Scientist: The target is a Corynebacterium SseB protein N-terminal domain-containing protein: MSFFDRFRKPGEPELLTLPTVLAEVDAQHLDVYLAETLVIINIDENTASTLLNAAQNLTATRFTGNSGRPLTVVPINDPTSRPTLHPDHGWLLPLSPPVVAEIVEYGLGKGEKELESINIAFIVDAL

The starting minibinder is: SNSEELKAFARKRLKDLKEGKRDPKENLREAVGYPEEGEDEIVKVQKEDQKKLIEFLERYLAQ

In silico complex, binder last:
């Protein structure tokens, strides 16, 4: 690997990092898939409600399901930030202002929501 | 609607996956941030998760 591969390319957003202070939540159901260029977050209604509260309060929160990788929502000001997949920490989801606005507007009720500000869709299972 | 658009995407993605179409690294880099040292792990995760993704898309579309 060359020295130049270590630098962020021009125009790319900064990578999300795991915050040092974060809340921990056990999710009844949590699966995250990457389908081509879309990150699909499949969660139960109770986990979705907790995620909505985290977005409303801008609280860094790590969700851990029974299996698979955890998902951490991370408050950030950069509206161009993308989801990050970290080998050790799992998925990091940016809670930037436009992302929070969409999450709050749709409320993360049962059903599906594909966001416009970021390449994420939520699929919320009925209880 | 948002639901119909997502289902159309899911149908197309499921078809492509069953036909064995490869996932180009450039699309991965556009979609997901990852540490440079973790690129090989991310590619491995996508390969390992492909069956789970197919099964999920089938369940989602059957609803």
């Amino acid at each position: 690997m060359s020295f130049f591969d270590r630098f962020r390319k021009p125009g790319e957003p900064e990578l999300l990092t795991l915050p040092t202070v974060l809340a921990e939540v056990d999710a009844q159901h949590l699966d995250v898939y990457l389908a081509e260029t879309l990150v699909i977050i499949n969660i139960d209604e109770n986990t979705a409600s907790t995620l909505l509260n985290a977005a409303q309060n801008l609280t860094a929160t790590r969700f851990t399901g029974n299996s698979g990788r955890p998902l951490t929502v991370v408050p950030i000001n950069d509206p161009t930030s993308r989801p990050t997949l970290h080998p050790d920490h799992g998925w990091l989801l940016p809670l930037s202002p436009p992302v929070v606005a969409e999450i709050v507007e749709y409320g993360l009720g049962k059903g599906e929501k594909e966001l416009e500000s970021i390449n994420i869709a939520f699929i919320v299972d009925a209880l | 609607s948002n639901s119909e658009e997502l289902k159309a995407f899911a149908r197309k993605r499921l078809k492509d996956l069953k036909e064995g179409k490869r996932d180009p690294k450039e699309n991965l880099r556009e979609a997901v941030g990852y540490p440079e040292e973790g690129e090989d792990e991310i590619v491995k995760v996508q390969k390992e998760d492909q069956k789970k993704l197919i099964e999920f898309l089938e369940r989602y579309l059957a609803q």

Every structure and binding outcome here comes from computation rather than measurement.

The first trial is N2K with Y60M. Binder Asn2 hydrogen-bonds to the backbone of target Glu114, and Tyr60 to target Glu112. How would this variant fare?

Colleague: Likely on par with the start, which stays. Both bonds disappear and the binder shifts, though Met60 still meets target Ile123. Neither bond seems essential.

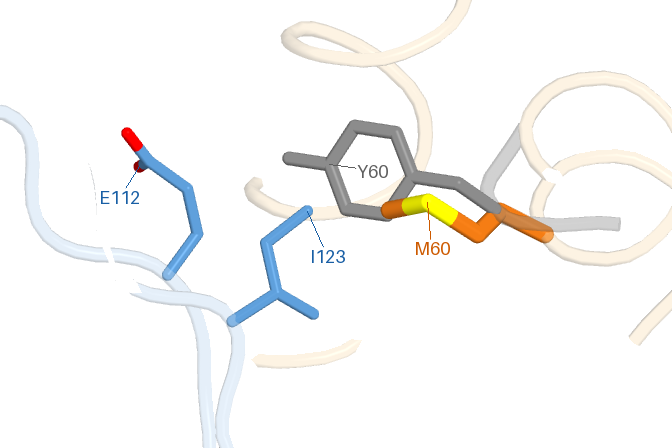
Y60M beside target Glu112 and Ile123, with the old side chain gray, the new orange and target residues blue. Throughout, dashed lines are the polar contacts of just the one model drawn; only those that persist from model to model count as bonds in the text.

Scientist: Binder Phe9 touches target Ala35 and Leu38, Leu53 touches target Tyr33 and Ala35, and binder Glu36 has no lasting partner. Would F9M, E36D and L53F strengthen the grip?

Colleague: No, predicted binding stays roughly level. The binder shifts, with Met9 against target Glu112, Phe53 against target Tyr33, Ile40 and Ile123, and Asp36 near target Glu12. Gains and losses may cancel.

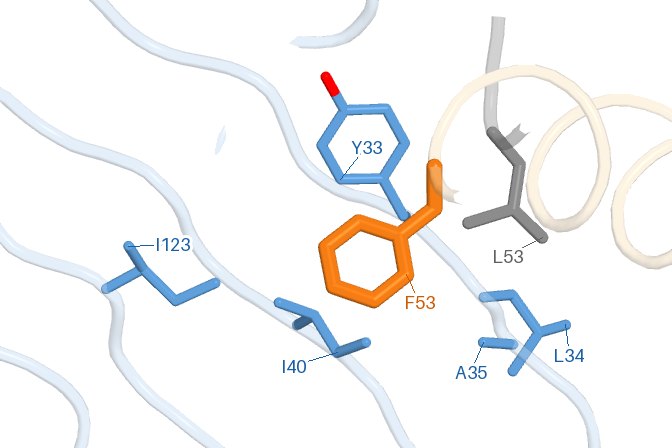
L53F with target Tyr33, Ala35, Ile40 and Ile123.

Scientist: Binder Ser3 and Tyr60 hydrogen-bond to target Glu112, while Asp49 lacks a stable contact. True or false: S3R, D49Q and Y60K would cost binding.

Colleague: False; predicted binding improves, making this the best design so far. Lys60 forms a salt bridge with target Asp125, Gln49 grazes target Val32 and Tyr33, and Arg3 is unengaged. The bridge may help, but no substitution is isolated.

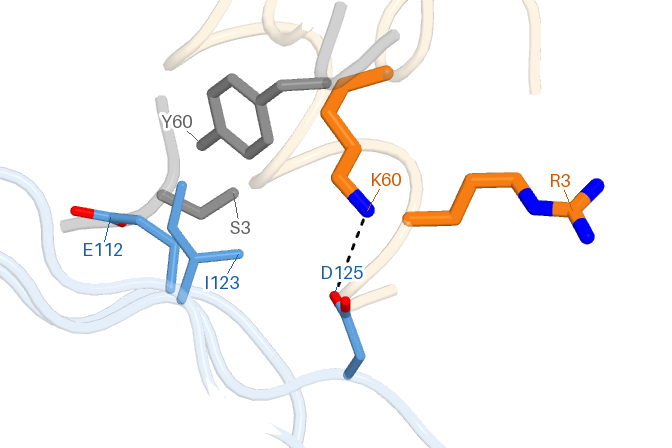
Y60K and S3R with target Glu112, Ile123 and Asp125.

Scientist: Binder Leu17 and Arg22 brush target Glu36 and Thr37 respectively, and Arg29's backbone hydrogen-bonds to target Arg82. Are L17M, R22S and R29G bad news?

Colleague: Yes, predicted binding suffers greatly. Ser22 gains a hydrogen bond to target Glu36, but Gly29 loses the backbone bond. Flexible glycine may loosen the second helix, though the blame could be shared.

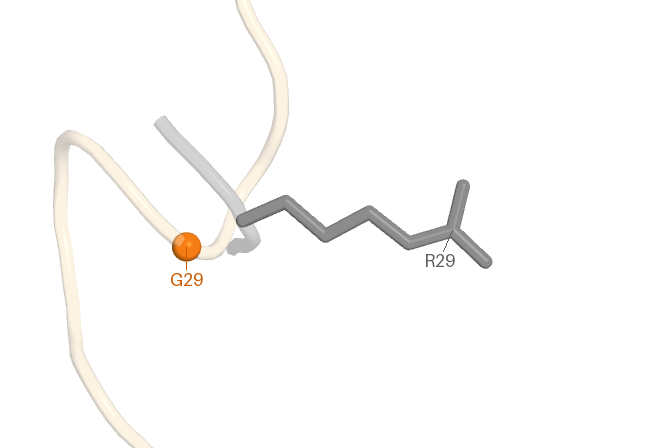
R29G in the binder.

Scientist: I need to at least match the best design so far. Binder Arg13 rests on target Leu38 and Ile40, and Ile42 on target Leu85. Does R13K with I42V clear that bar?

Colleague: No, it is predicted to fall far short. Val42 keeps its contact, whereas Lys13 only skims target Leu38. Lost packing at binder position 13 may be responsible.

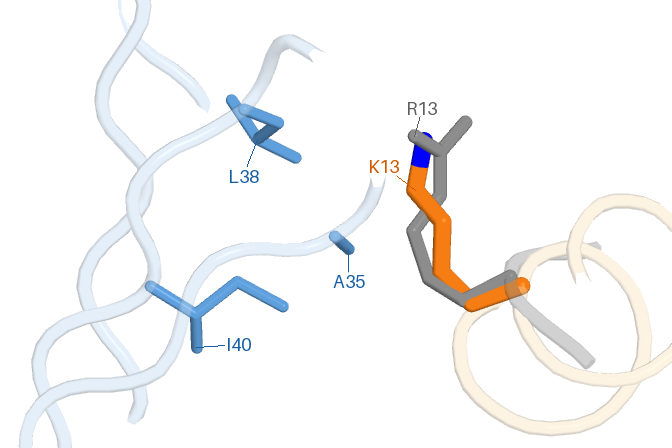
R13K with target Ala35, Leu38 and Ile40.

Scientist: How would R13E, V45I and K60Y fare? Binder Arg13 has that same packing, Val45 touches target Arg69, and Lys60 pairs with target Asp125.

Colleague: Likely better, and all three carry forward. Glu13 lies against target Ala35 and hydrogen-bonds to the backbone of target Glu36, despite their like charges. Ile45 keeps its partner, and Tyr60 regains target Glu112 and Ile123. The added hydrogen bonds may outweigh the repulsion.

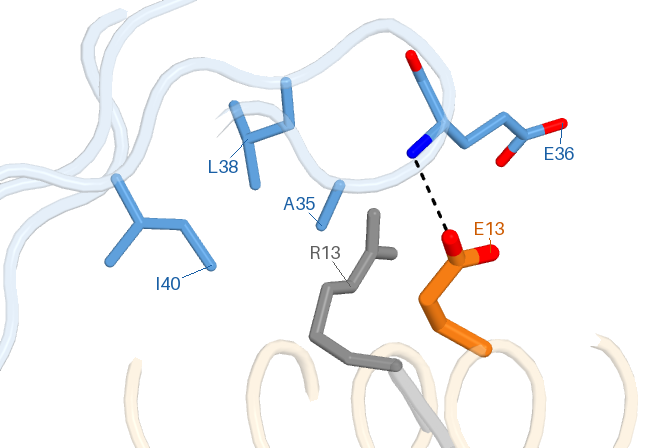
R13E with target Ala35, Glu36, Leu38 and Ile40.

Scientist: Binder Arg3 now leans on target Glu112, and Glu13 holds that backbone bond. Would R3S with E13R tighten the grip?

Colleague: No, the predicted grip weakens. Ser3 hydrogen-bonds to target Glu112, while Arg13 touches target Ala35 and Glu36 without the backbone bond, suggesting that bond is useful.

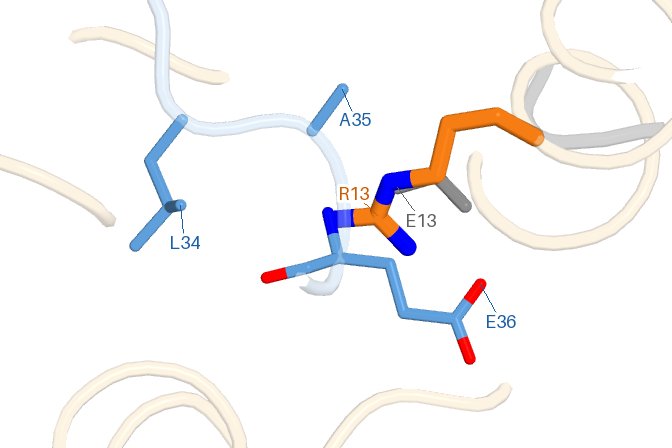
E13R with target Leu34, Ala35 and Glu36.

Scientist: Gly38, in a binder loop, just reaches target Pro87, and binder Ile42 sits on target Leu85 and Pro87. True or false: G38R with I42V would cost binding.

Colleague: False; it gains predicted binding and becomes the best design so far. Arg38 lies along target Pro87 and forms a salt bridge with target Asp88, a plausible source of the gain. Val42 keeps both partners, so its earlier poor showing may have owed more to R13K.

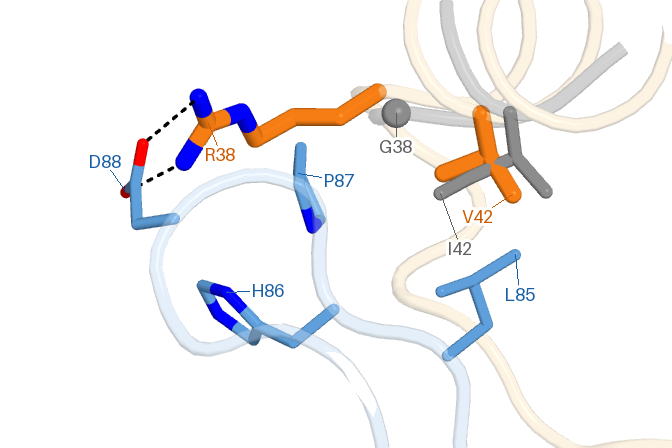
I42V and G38R with target Leu85, His86, Pro87 and Asp88.

Scientist: Are N2S, L6I and E41D bad news? Binder Asn2 bonds to target Glu114's backbone, Leu6 touches target Glu112, Ala121 and Ile123, and Glu41 meets target Pro87.

Colleague: No, the prediction is neutral. Ser2 loses the bond, Ile6 keeps only target Glu112, and Asp41 retains its contact. The start of the first helix appears tolerant.

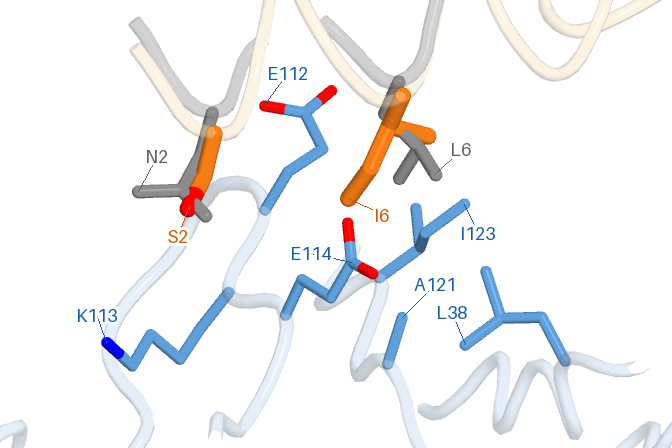
L6I and N2S with target Glu112, Glu114, Ala121 and Ile123.

Scientist: Binder Glu41 rests on target Pro87, and Arg59 grazes target Tyr33. Is E41R with R59V at least as good as the best design so far?

Colleague: Yes, it is a predicted match, but is not adopted. Val59 makes no lasting contact, and Arg41 forms a salt bridge with target Asp88, perhaps redundant beside binder Arg38.

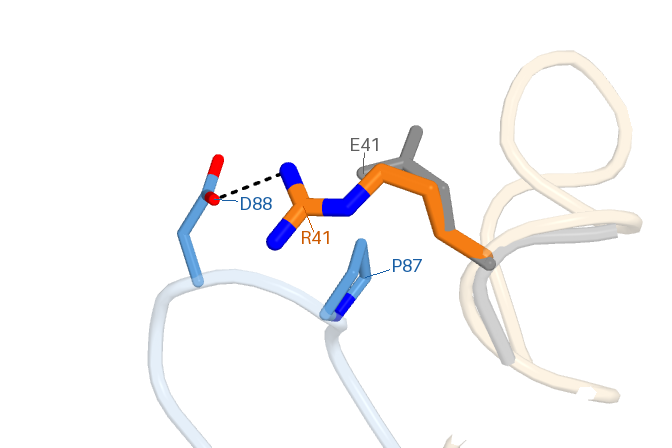
E41R with target Pro87 and Asp88.

Scientist: Binder Leu28 contacts target Leu34, and Leu53 contacts target Tyr33 and Ala35. How would L28V with L53M compare?

Colleague: Likely on par. The shorter Val28 nearly loses target Leu34, while Met53 adds it to the existing contacts, possibly compensating.

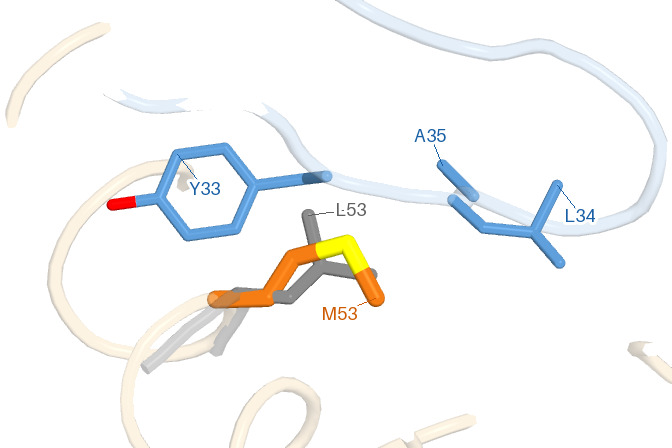
L53M with target Tyr33, Leu34 and Ala35.

Scientist: Would L6F with N27S strengthen binding? Binder Leu6 sits against target Glu112, Ala121 and Ile123, and Asn27 hydrogen-bonds to target Glu36's backbone.

Colleague: No, modelled binding hardly moves. Phe6 trades target Ala121 for Ile40, and Ser27 preserves the bond, so both seem to do similar jobs to the originals.

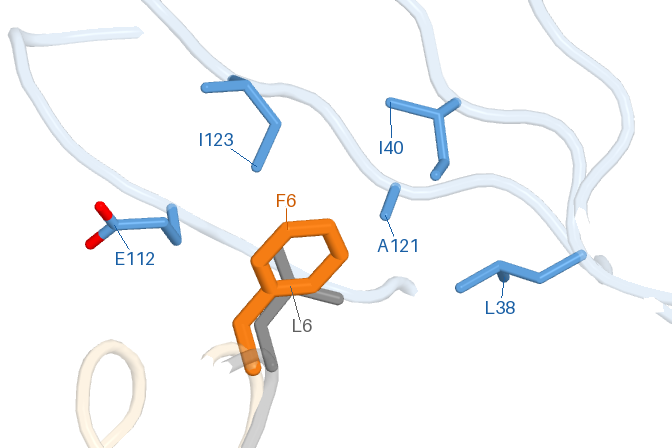
L6F with target Ile40, Glu112, Ala121 and Ile123.

Scientist: Binder Arg3 now has a salt bridge to target Glu112, binder Glu36 sits near target Glu12, and Ile45 touches target Arg69 and Pro87. True or false: R3I, E36Q and I45V would cost binding.

Colleague: False; binding is predicted to hold. Ile3 loses the bridge, Gln36 removes the like-charge pairing, and Val45 swaps target Pro87 for Leu85. The charge effects may offset each other.

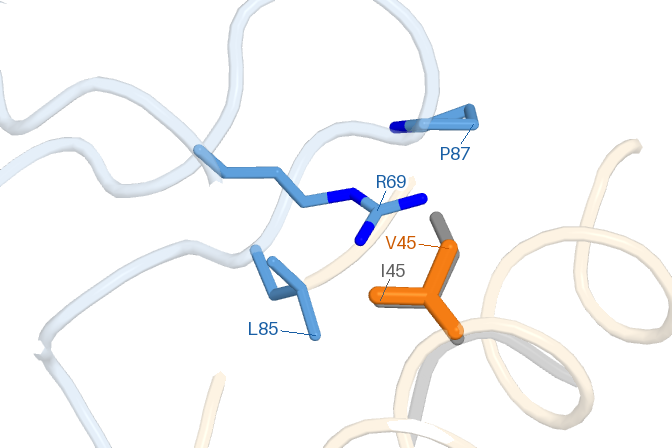
I45V with target Arg69, Leu85 and Pro87.

Scientist: Binder Glu13 and Arg22 both contact target Glu36, and Leu53 spans target Tyr33 and Ala35. Do E13Q, R22M and L53V spell trouble?

Colleague: No, the computed effect is neutral. Gln13 hydrogen-bonds to target Glu36, Met22 still touches it, and Val53 keeps target Tyr33. Hydrogen bonding may matter more than negative charge at binder position 13.

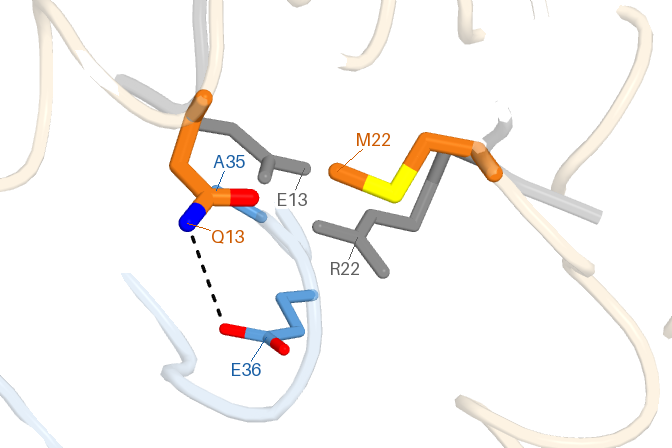
E13Q and R22M with target Ala35 and Glu36.

Scientist: Binder Arg3 pairs with target Glu112, Asn27 bonds to target Glu36's backbone, and Gln49 brushes target Val32, Tyr33 and Trp91. Do R3S, N27V and Q49D meet the bar?

Colleague: Yes, they are predicted to match it. Ser3 hydrogen-bonds to target Glu112, and Asp49 forms a salt bridge with target Arg69, perhaps balancing the bond Val27 loses. Tolerance of R3S here points toward E13R in the earlier decline.

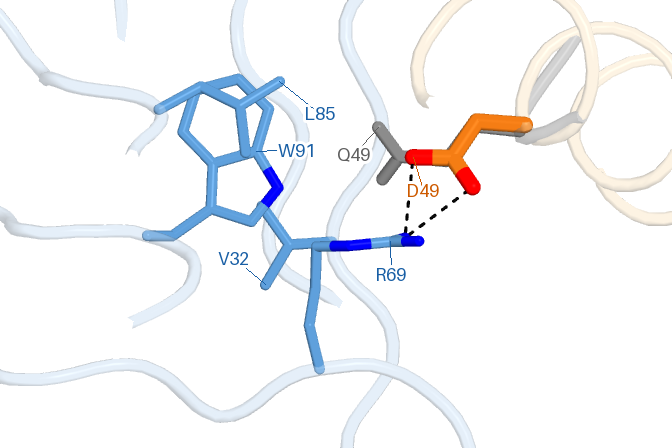
Q49D with target Val32, Arg69, Leu85 and Trp91.

Scientist: How would L6M, N27D and Q46E fare? Binder Leu6 touches target Glu112, Ala121 and Ile123, while Asn27 and Gln46 bond to the backbones of target Glu36 and Leu34 respectively.

Colleague: Likely about the same. Met6 loses target Ala121, and both bonds go, though Asp27 still touches target Glu36 and Glu46 meets target Leu34 and Leu85. The contacts do not explain why this costs so little.

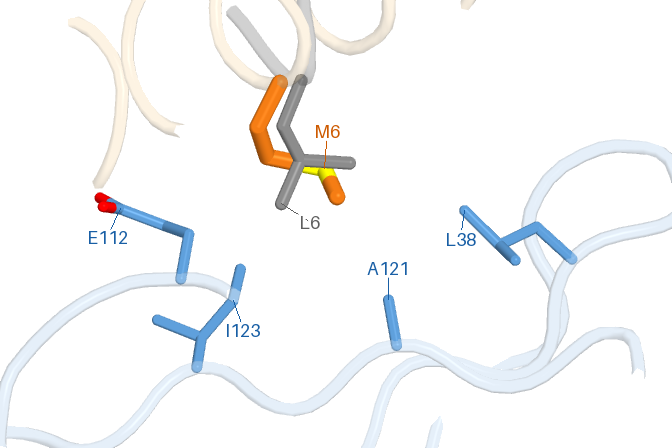
L6M with target Leu38, Glu112, Ala121 and Ile123.

Scientist: Which design is best overall?

Colleague: The one carrying S3R, R13E, G38R, I42V, V45I and D49Q, predicted to bind far better than the start, with a confidently modelled interface: SNREELKAFARKELKDLKEGKRDPKENLREAVGYPEEREDEVVKIQKEQQKKLIEFLERYLAQ

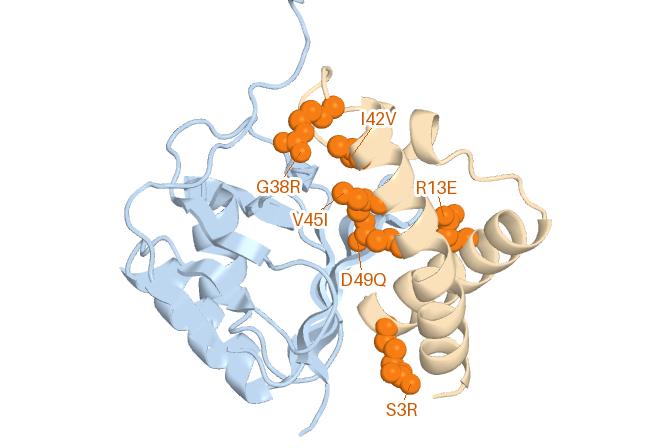
The final complex, with the target pale blue, the binder pale orange and side chains that differ from the start as orange spheres.

Scientist: What does this target want from a binder?

Colleague: The predictions favor hydrophobic side chains at binder positions 6, 9, 53 and 56, covering the target strands around Tyr33, Ala35, Leu38, Ile40 and Ile123, with some freedom of size at 6 and 53. Binder Tyr60 and Arg3 engage target Glu112, though both appear replaceable. Binder residues 30, 31 and 33 supply backbone hydrogen bonds, and valine or isoleucine at 42 and 45 suits the patch around target Leu85, Pro87 and Arg69.

They also favor glutamate or glutamine at binder position 13, hydrogen-bonding to target Glu36, and arginine at 38, reaching target Asp88. Another arginine near that aspartate brings no evident gain. They argue against lysine or arginine at 13 and glycine at helical position 29, although each of those inferences rests on substitutions made in combination.